# Side chains at a nanobody–thioesterase interface

The target, a thioesterase from a Gammaproteobacteria bacterium: MKEKFPYPGNPVKVTPEMCDMNGHMNVADYARIFDDGSGELYNDMGFGQEYFKKGFSCFTLEMNIQYLEELLEGQTAFPYYRIIDINPKLIHYGGILLTNEGKLSATNEQMLVHIDMSKRKSSEMPEEMYNNLKLMCEEHNKSGGVDFDLRLKIKK

The starting nanobody: EVQLLESGGGLVQPGGSLRLSCAASGFDFYLRSRYWVRQAPGKGPEWVSTIGWSSILIYYADSVKGRFTISRDNSKNTLYLQMNSLRAEDTAVYYCAKDIFEFRNEIELYRGQGTLVTVSS

The site is mostly helical and rich in acidic residues, with one stretch running from target D35 to K54 and another from target E128 to E139. The binder meets it mainly through its three variable loops, CDR1, CDR2 and CDR3. Numbering is sequential along each chain and follows no antibody scheme.

Every structure and every effect on binding here is computed, not measured. Each round compares one binder substitution with the incumbent, the best design so far.

## CDR2 and the end of CDR3

Problem: What does Y59E, in CDR2, do to the starting design?

Solution: Predicted affinity decreases. The tyrosine ring rests against target E50, whereas the glutamate variant cannot be placed reliably. Trading that ring for a like charge probably costs packing and adds repulsion.

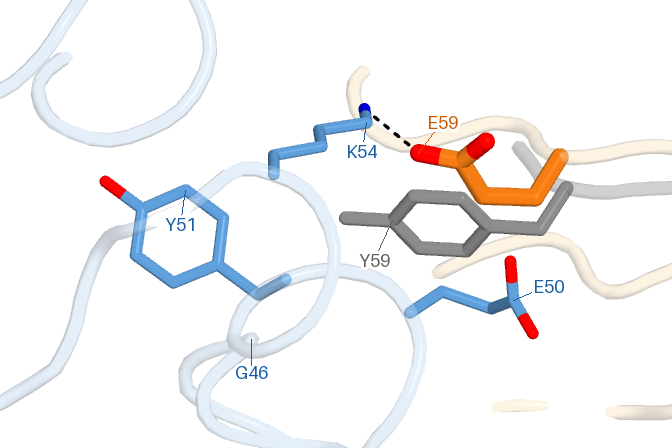
Y59E, with the old side chain gray, the new one orange and target G46, E50, Y51 and K54 blue. Dashes in these pictures mark polar contacts in a single prediction; some don't hold up in repeat predictions, and the text doesn't count them.

Problem: How does I107M, in CDR3, compare?

Solution: The modelled interaction is about as strong, so the incumbent stays. Neither side chain holds a steady contact with the target, and binder F101 loses its packing against target E40 at no evident cost.

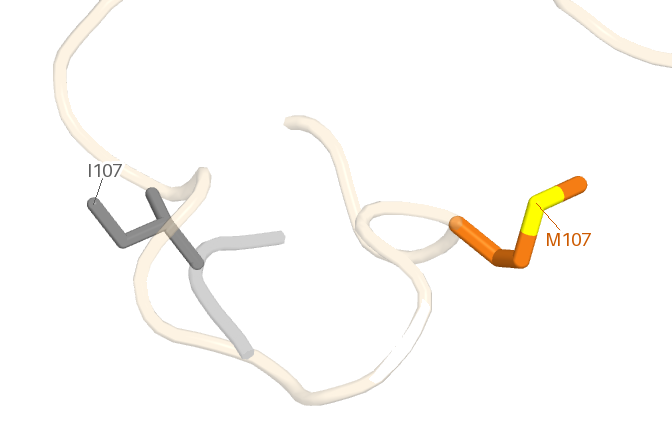
I107M, with the old binder overlaid on the new pose.

Problem: What follows from W53L, in CDR2?

Solution: Predicted affinity decreases sharply. Tryptophan hydrogen-bonds to target N132 and lies against L135 and M136. Leucine is also hydrophobic but lacks both the broad ring and its NH donor, which may explain why its binding pose is uncertain.

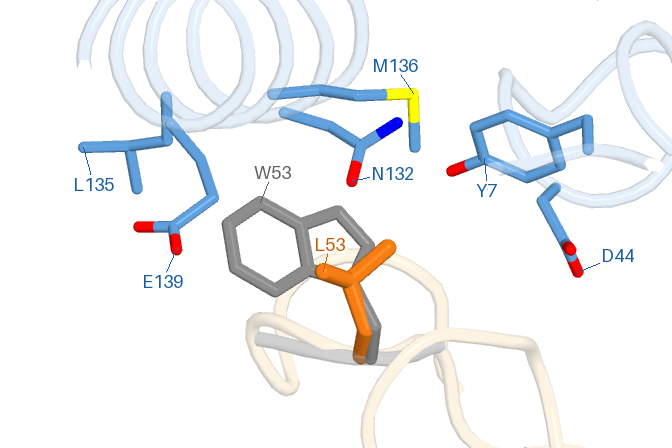
W53L overlaid on the earlier pose, with target N132, L135, M136 and E139.

Problem: And L57V, in the same loop?

Solution: The modelled interaction gets much weaker. Leucine fits against target E128, M129 and N132, while valine yields no dependable pose. Shorter and branched closer to the backbone, it probably cannot reach the same surface.

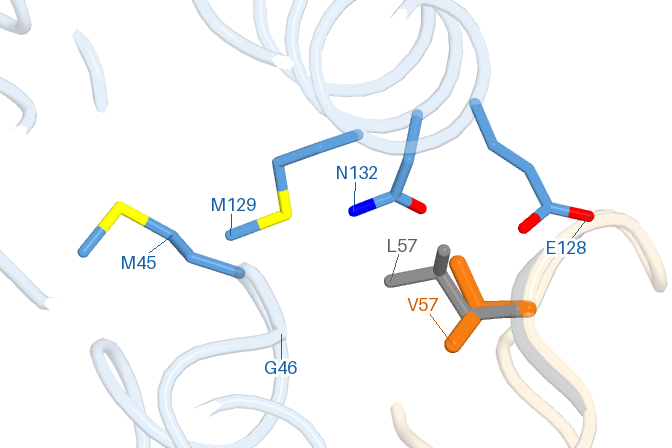
L57V overlaid on the earlier pose, with target E128, M129 and N132.

## CDR1

Problem: What does S33T change?

Solution: Predicted affinity increases, and T33 joins the incumbent. Serine and threonine both hydrogen-bond to target D44 through backbone and side chain, so those bonds do not explain the gain. The added methyl may steady the local conformation. Binder D99 also stops pressing against the like-charged target E40.

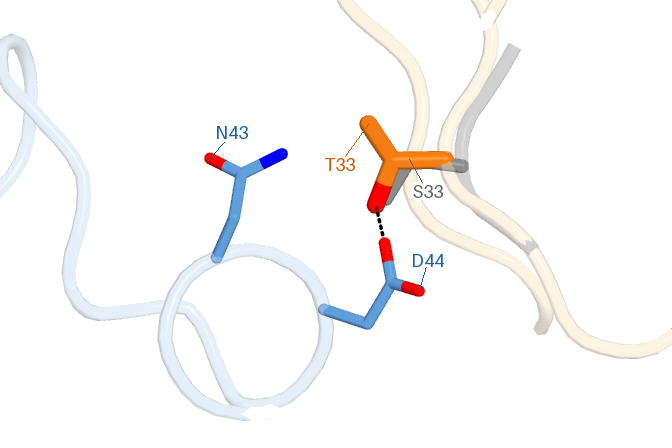
S33T with target N43 and D44.

Problem: How does the nearby Y35F fare?

Solution: The modelled interaction becomes far weaker. Tyrosine hydrogen-bonds to target N43, and with phenylalanine the model settles on no trustworthy pose. Since only the hydroxyl is removed, that bond is the likely reason.

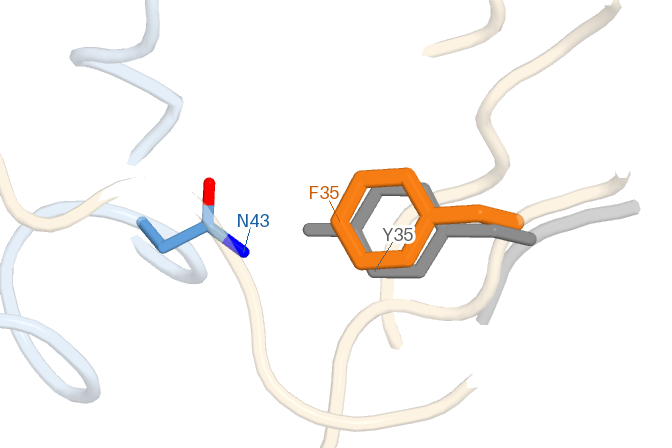
Y35F with target N43.

## CDR2 and the middle of CDR3

Problem: What is the effect of I56S, in CDR2?

Solution: There is a large decrease in predicted affinity. Isoleucine lies across target E128, N131 and N132, and the serine variant has no reliable placement. Even polar residues offer carbon atoms to pack against, and serine probably covers too few.

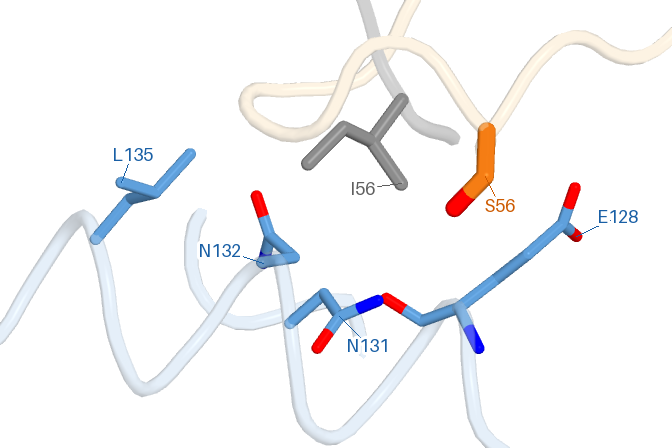
I56S overlaid on the earlier pose, with target E128, N131, N132 and L135.

Problem: What happens with F103G, in CDR3?

Solution: The modelled interaction gets stronger, and G103 is carried forward. Phenylalanine has no stable target contact, and glycine only grazes target D36. The gains appear nearby: binder D99 hydrogen-bonds to target N43, and binder F101 settles against target G39 and N43. Less bulk or a freer backbone may let the loop seat better.

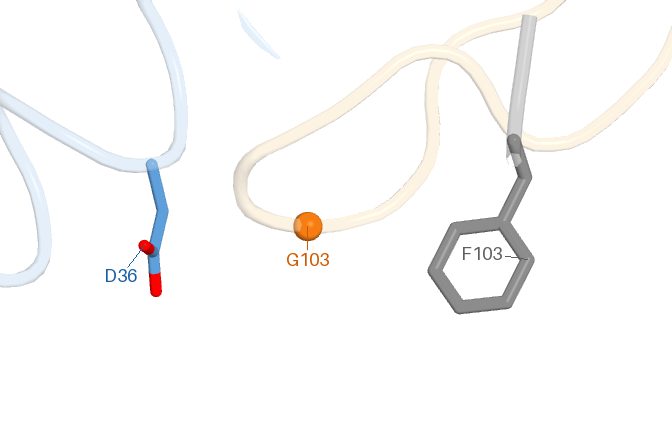
F103G with target D36, the old binder overlaid on the new pose.

Problem: Back in CDR2, how does I56D do?

Solution: Predicted affinity decreases steeply. Aspartate still touches target E128 and hydrogen-bonds to N131, but loses the packing against N131 and N132. New contacts from binder S54 to target N132 and binder L31 to target E139 do not compensate. A negative charge beside target E128 probably adds to the cost.

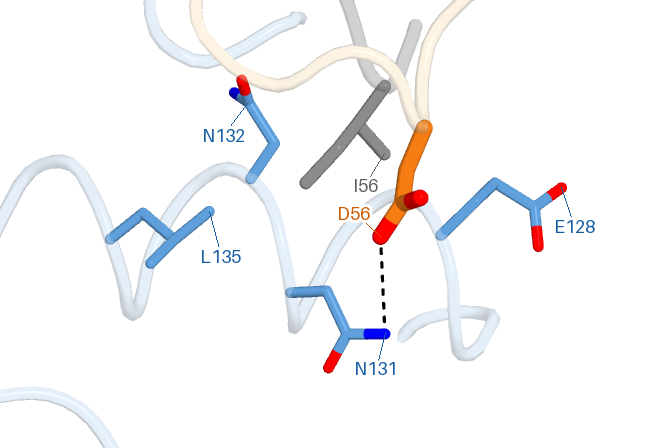
I56D with target E128, N131, N132 and L135.

Problem: What comes of N105E, in CDR3?

Solution: The modelled interaction gets much weaker. Neither residue steadily touches the target, and binder R32 even gains a hydrogen bond to the backbone of target P6, so contacts do not explain it. Longer-range repulsion from the acidic site is one possibility.

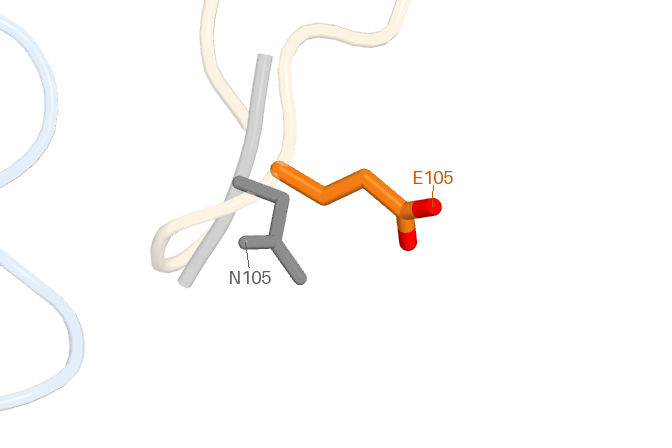
The N105E substitution in close-up.

Problem: Where does I56T, in CDR2, stand?

Solution: Predicted affinity decreases greatly. Isoleucine's fit against target E128, N131 and N132 gives way to an uncertain pose. Threonine keeps the branching but is smaller and polar. Together with serine and aspartate, it suggests that this position needs nonpolar bulk.

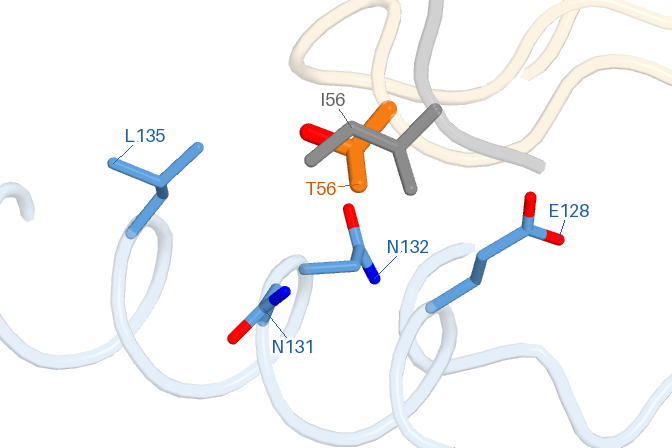
I56T with target E128, N131, N132 and L135.

## Along CDR3

Problem: What does D99G, at the start of the loop, do?

Solution: Predicted affinity increases greatly, and G99 enters the incumbent. The aspartate's hydrogen bond to target N43 goes, and glycine only brushes target E40. However, binder R32 gains a hydrogen bond to target Y7, while binder R104 gains packing against target G39 and a hydrogen bond to Y42. Removing an acid near target E40 plausibly relieves repulsion, and glycine may also help the loop adjust.

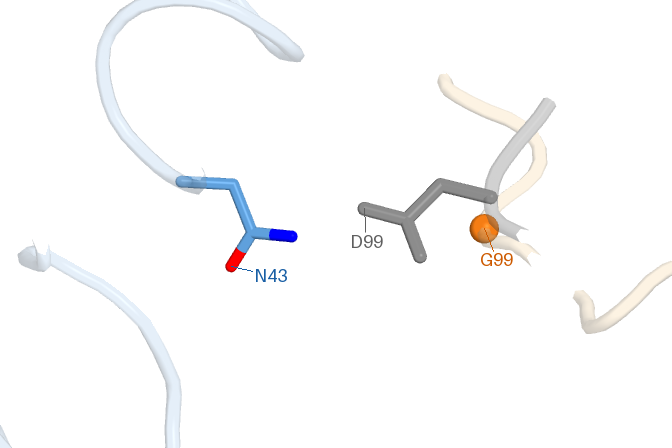
D99G with target N43.

Problem: What about E108G, at the loop's other end?

Solution: Predicted affinity is essentially unchanged, and E108 stays. Neither residue makes a lasting target contact. Removing an acid appears to help only where its position matters to the interface.

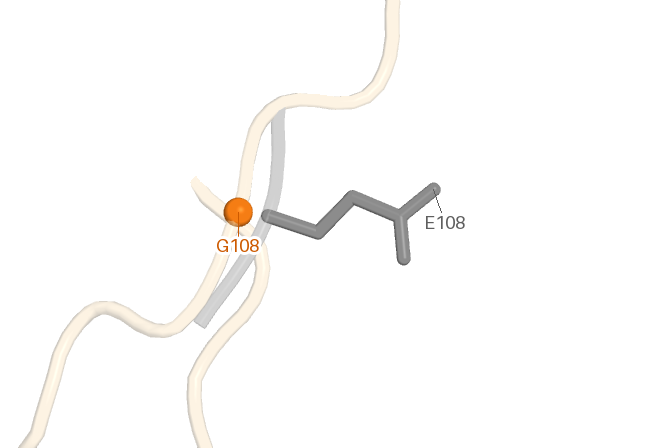
The E108G substitution in close-up.

Problem: How does the design respond to R104G?

Solution: The modelled interaction gets far weaker. Arginine forms a salt bridge with target D35, hydrogen-bonds to S38 and Y42, and lies against D35, G39 and Y42. Glycine keeps none of this. Binder F101 also loses target G39, E40 and N43, although binder I100 picks up E40. The arginine seems to anchor the surrounding loop.

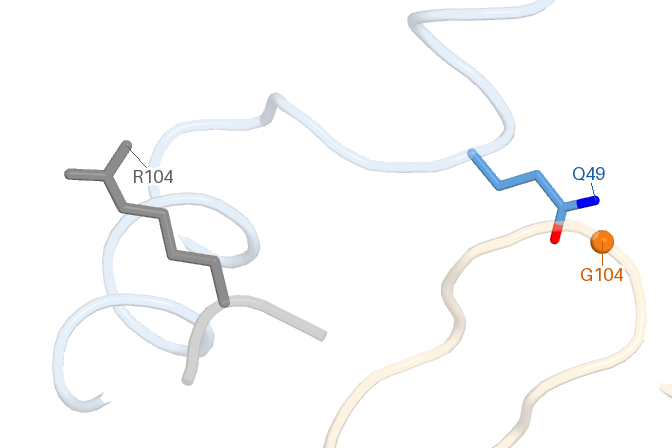
R104G with target Q49, the old binder overlaid on the new pose.

Problem: Next door, what does N105I bring?

Solution: The modelled interaction holds about level, and N105 is retained. Neither side chain engages the target consistently. Tolerance of isoleucine supports the inference that glutamate's penalty here comes from its charge.

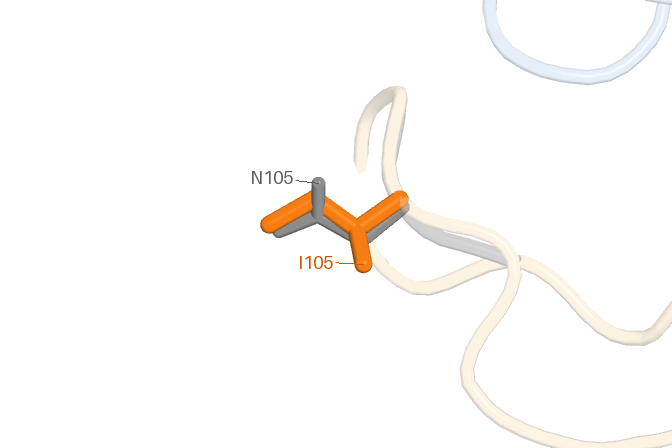
The N105I substitution in close-up.

Problem: How does R104S compare with the incumbent?

Solution: Predicted affinity decreases. Serine only skims target G39, losing the salt bridge to D35 and the hydrogen bonds to S38 and Y42. A short polar group apparently cannot replace arginine's reach and charge.

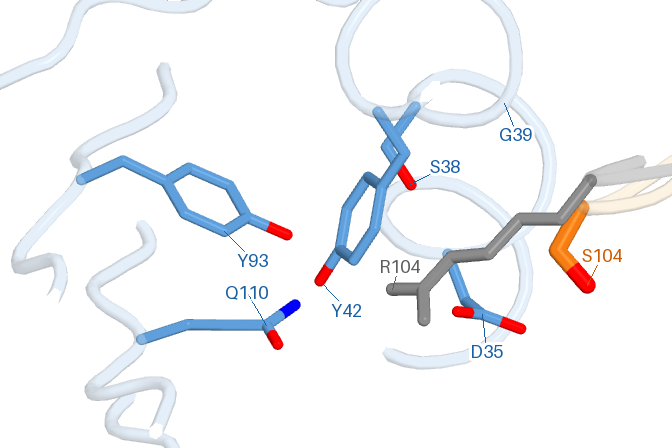
R104S with target D35, S38, G39 and Y42.

## CDR1, position 33

Problem: With the present CDR3, what does T33S do?

Solution: The modelled interaction gets weaker, so T33 stays. The hydrogen bonds to target D44 persist and again leave the difference unexplained. Because binder D99 is already gone, threonine's advantage is unlikely to rest solely on moving that acid.

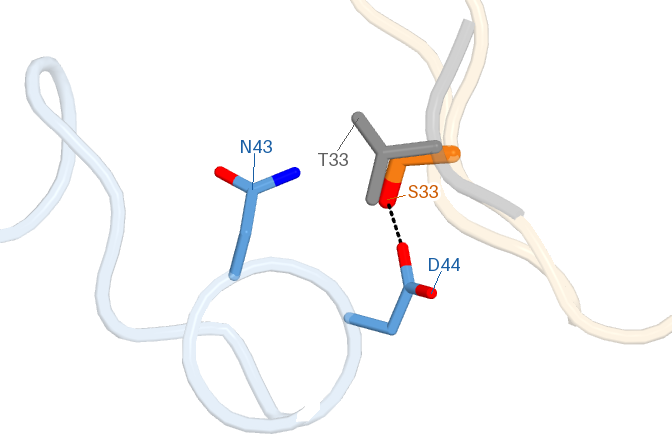
T33S with target N43 and D44.

## What this target wants from a binder

The best design overall carries S33T/D99G/F103G. Its interface is modelled with confidence, and its predicted affinity is far higher than that of the start.

Its sequence: EVQLLESGGGLVQPGGSLRLSCAASGFDFYLRTRYWVRQAPGKGPEWVSTIGWSSILIYYADSVKGRFTISRDNSKNTLYLQMNSLRAEDTAVYYCAKGIFEGRNEIELYRGQGTLVTVSS

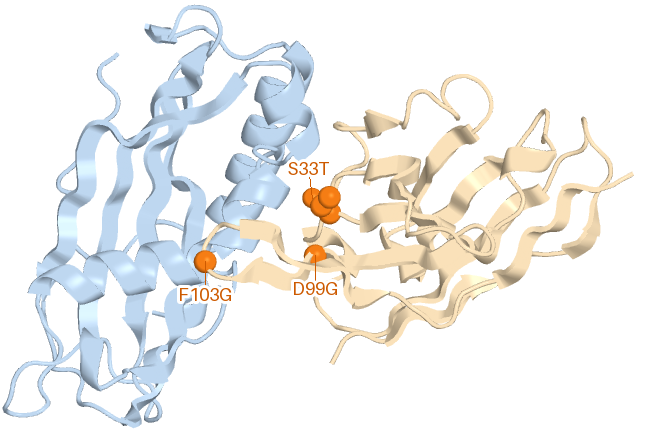
The final complex, with the target pale blue, the binder pale orange and side chains that differ from the start as orange spheres.

Against target E128 to E139, the predictions favor large hydrophobic side chains in CDR2: tryptophan at 53, with its hydrogen-bond donor, isoleucine at 56 and leucine at 57. Every smaller or more polar replacement tried there greatly weakens the modelled interaction.

On the other stretch, they favor well-placed polar groups: binder R104 reaching target D35, S38 and Y42, the hydroxyl of binder Y35 meeting target N43, and threonine over serine at binder position 33, beside target D44. Binder Y59 supplies an aromatic ring against target E50. Binder R32 forms salt bridges with target E40 and D44, and binder W47 and F101 add packing, though no round tests these three directly.

In CDR3, the predictions favor glycine over the original residues at 99 and 103, probably because it lets their neighbors seat. They argue against shortening R104, and against acids at binder positions 56, 59, 99 and 105, even where the acid offers this negatively charged site a hydrogen bond.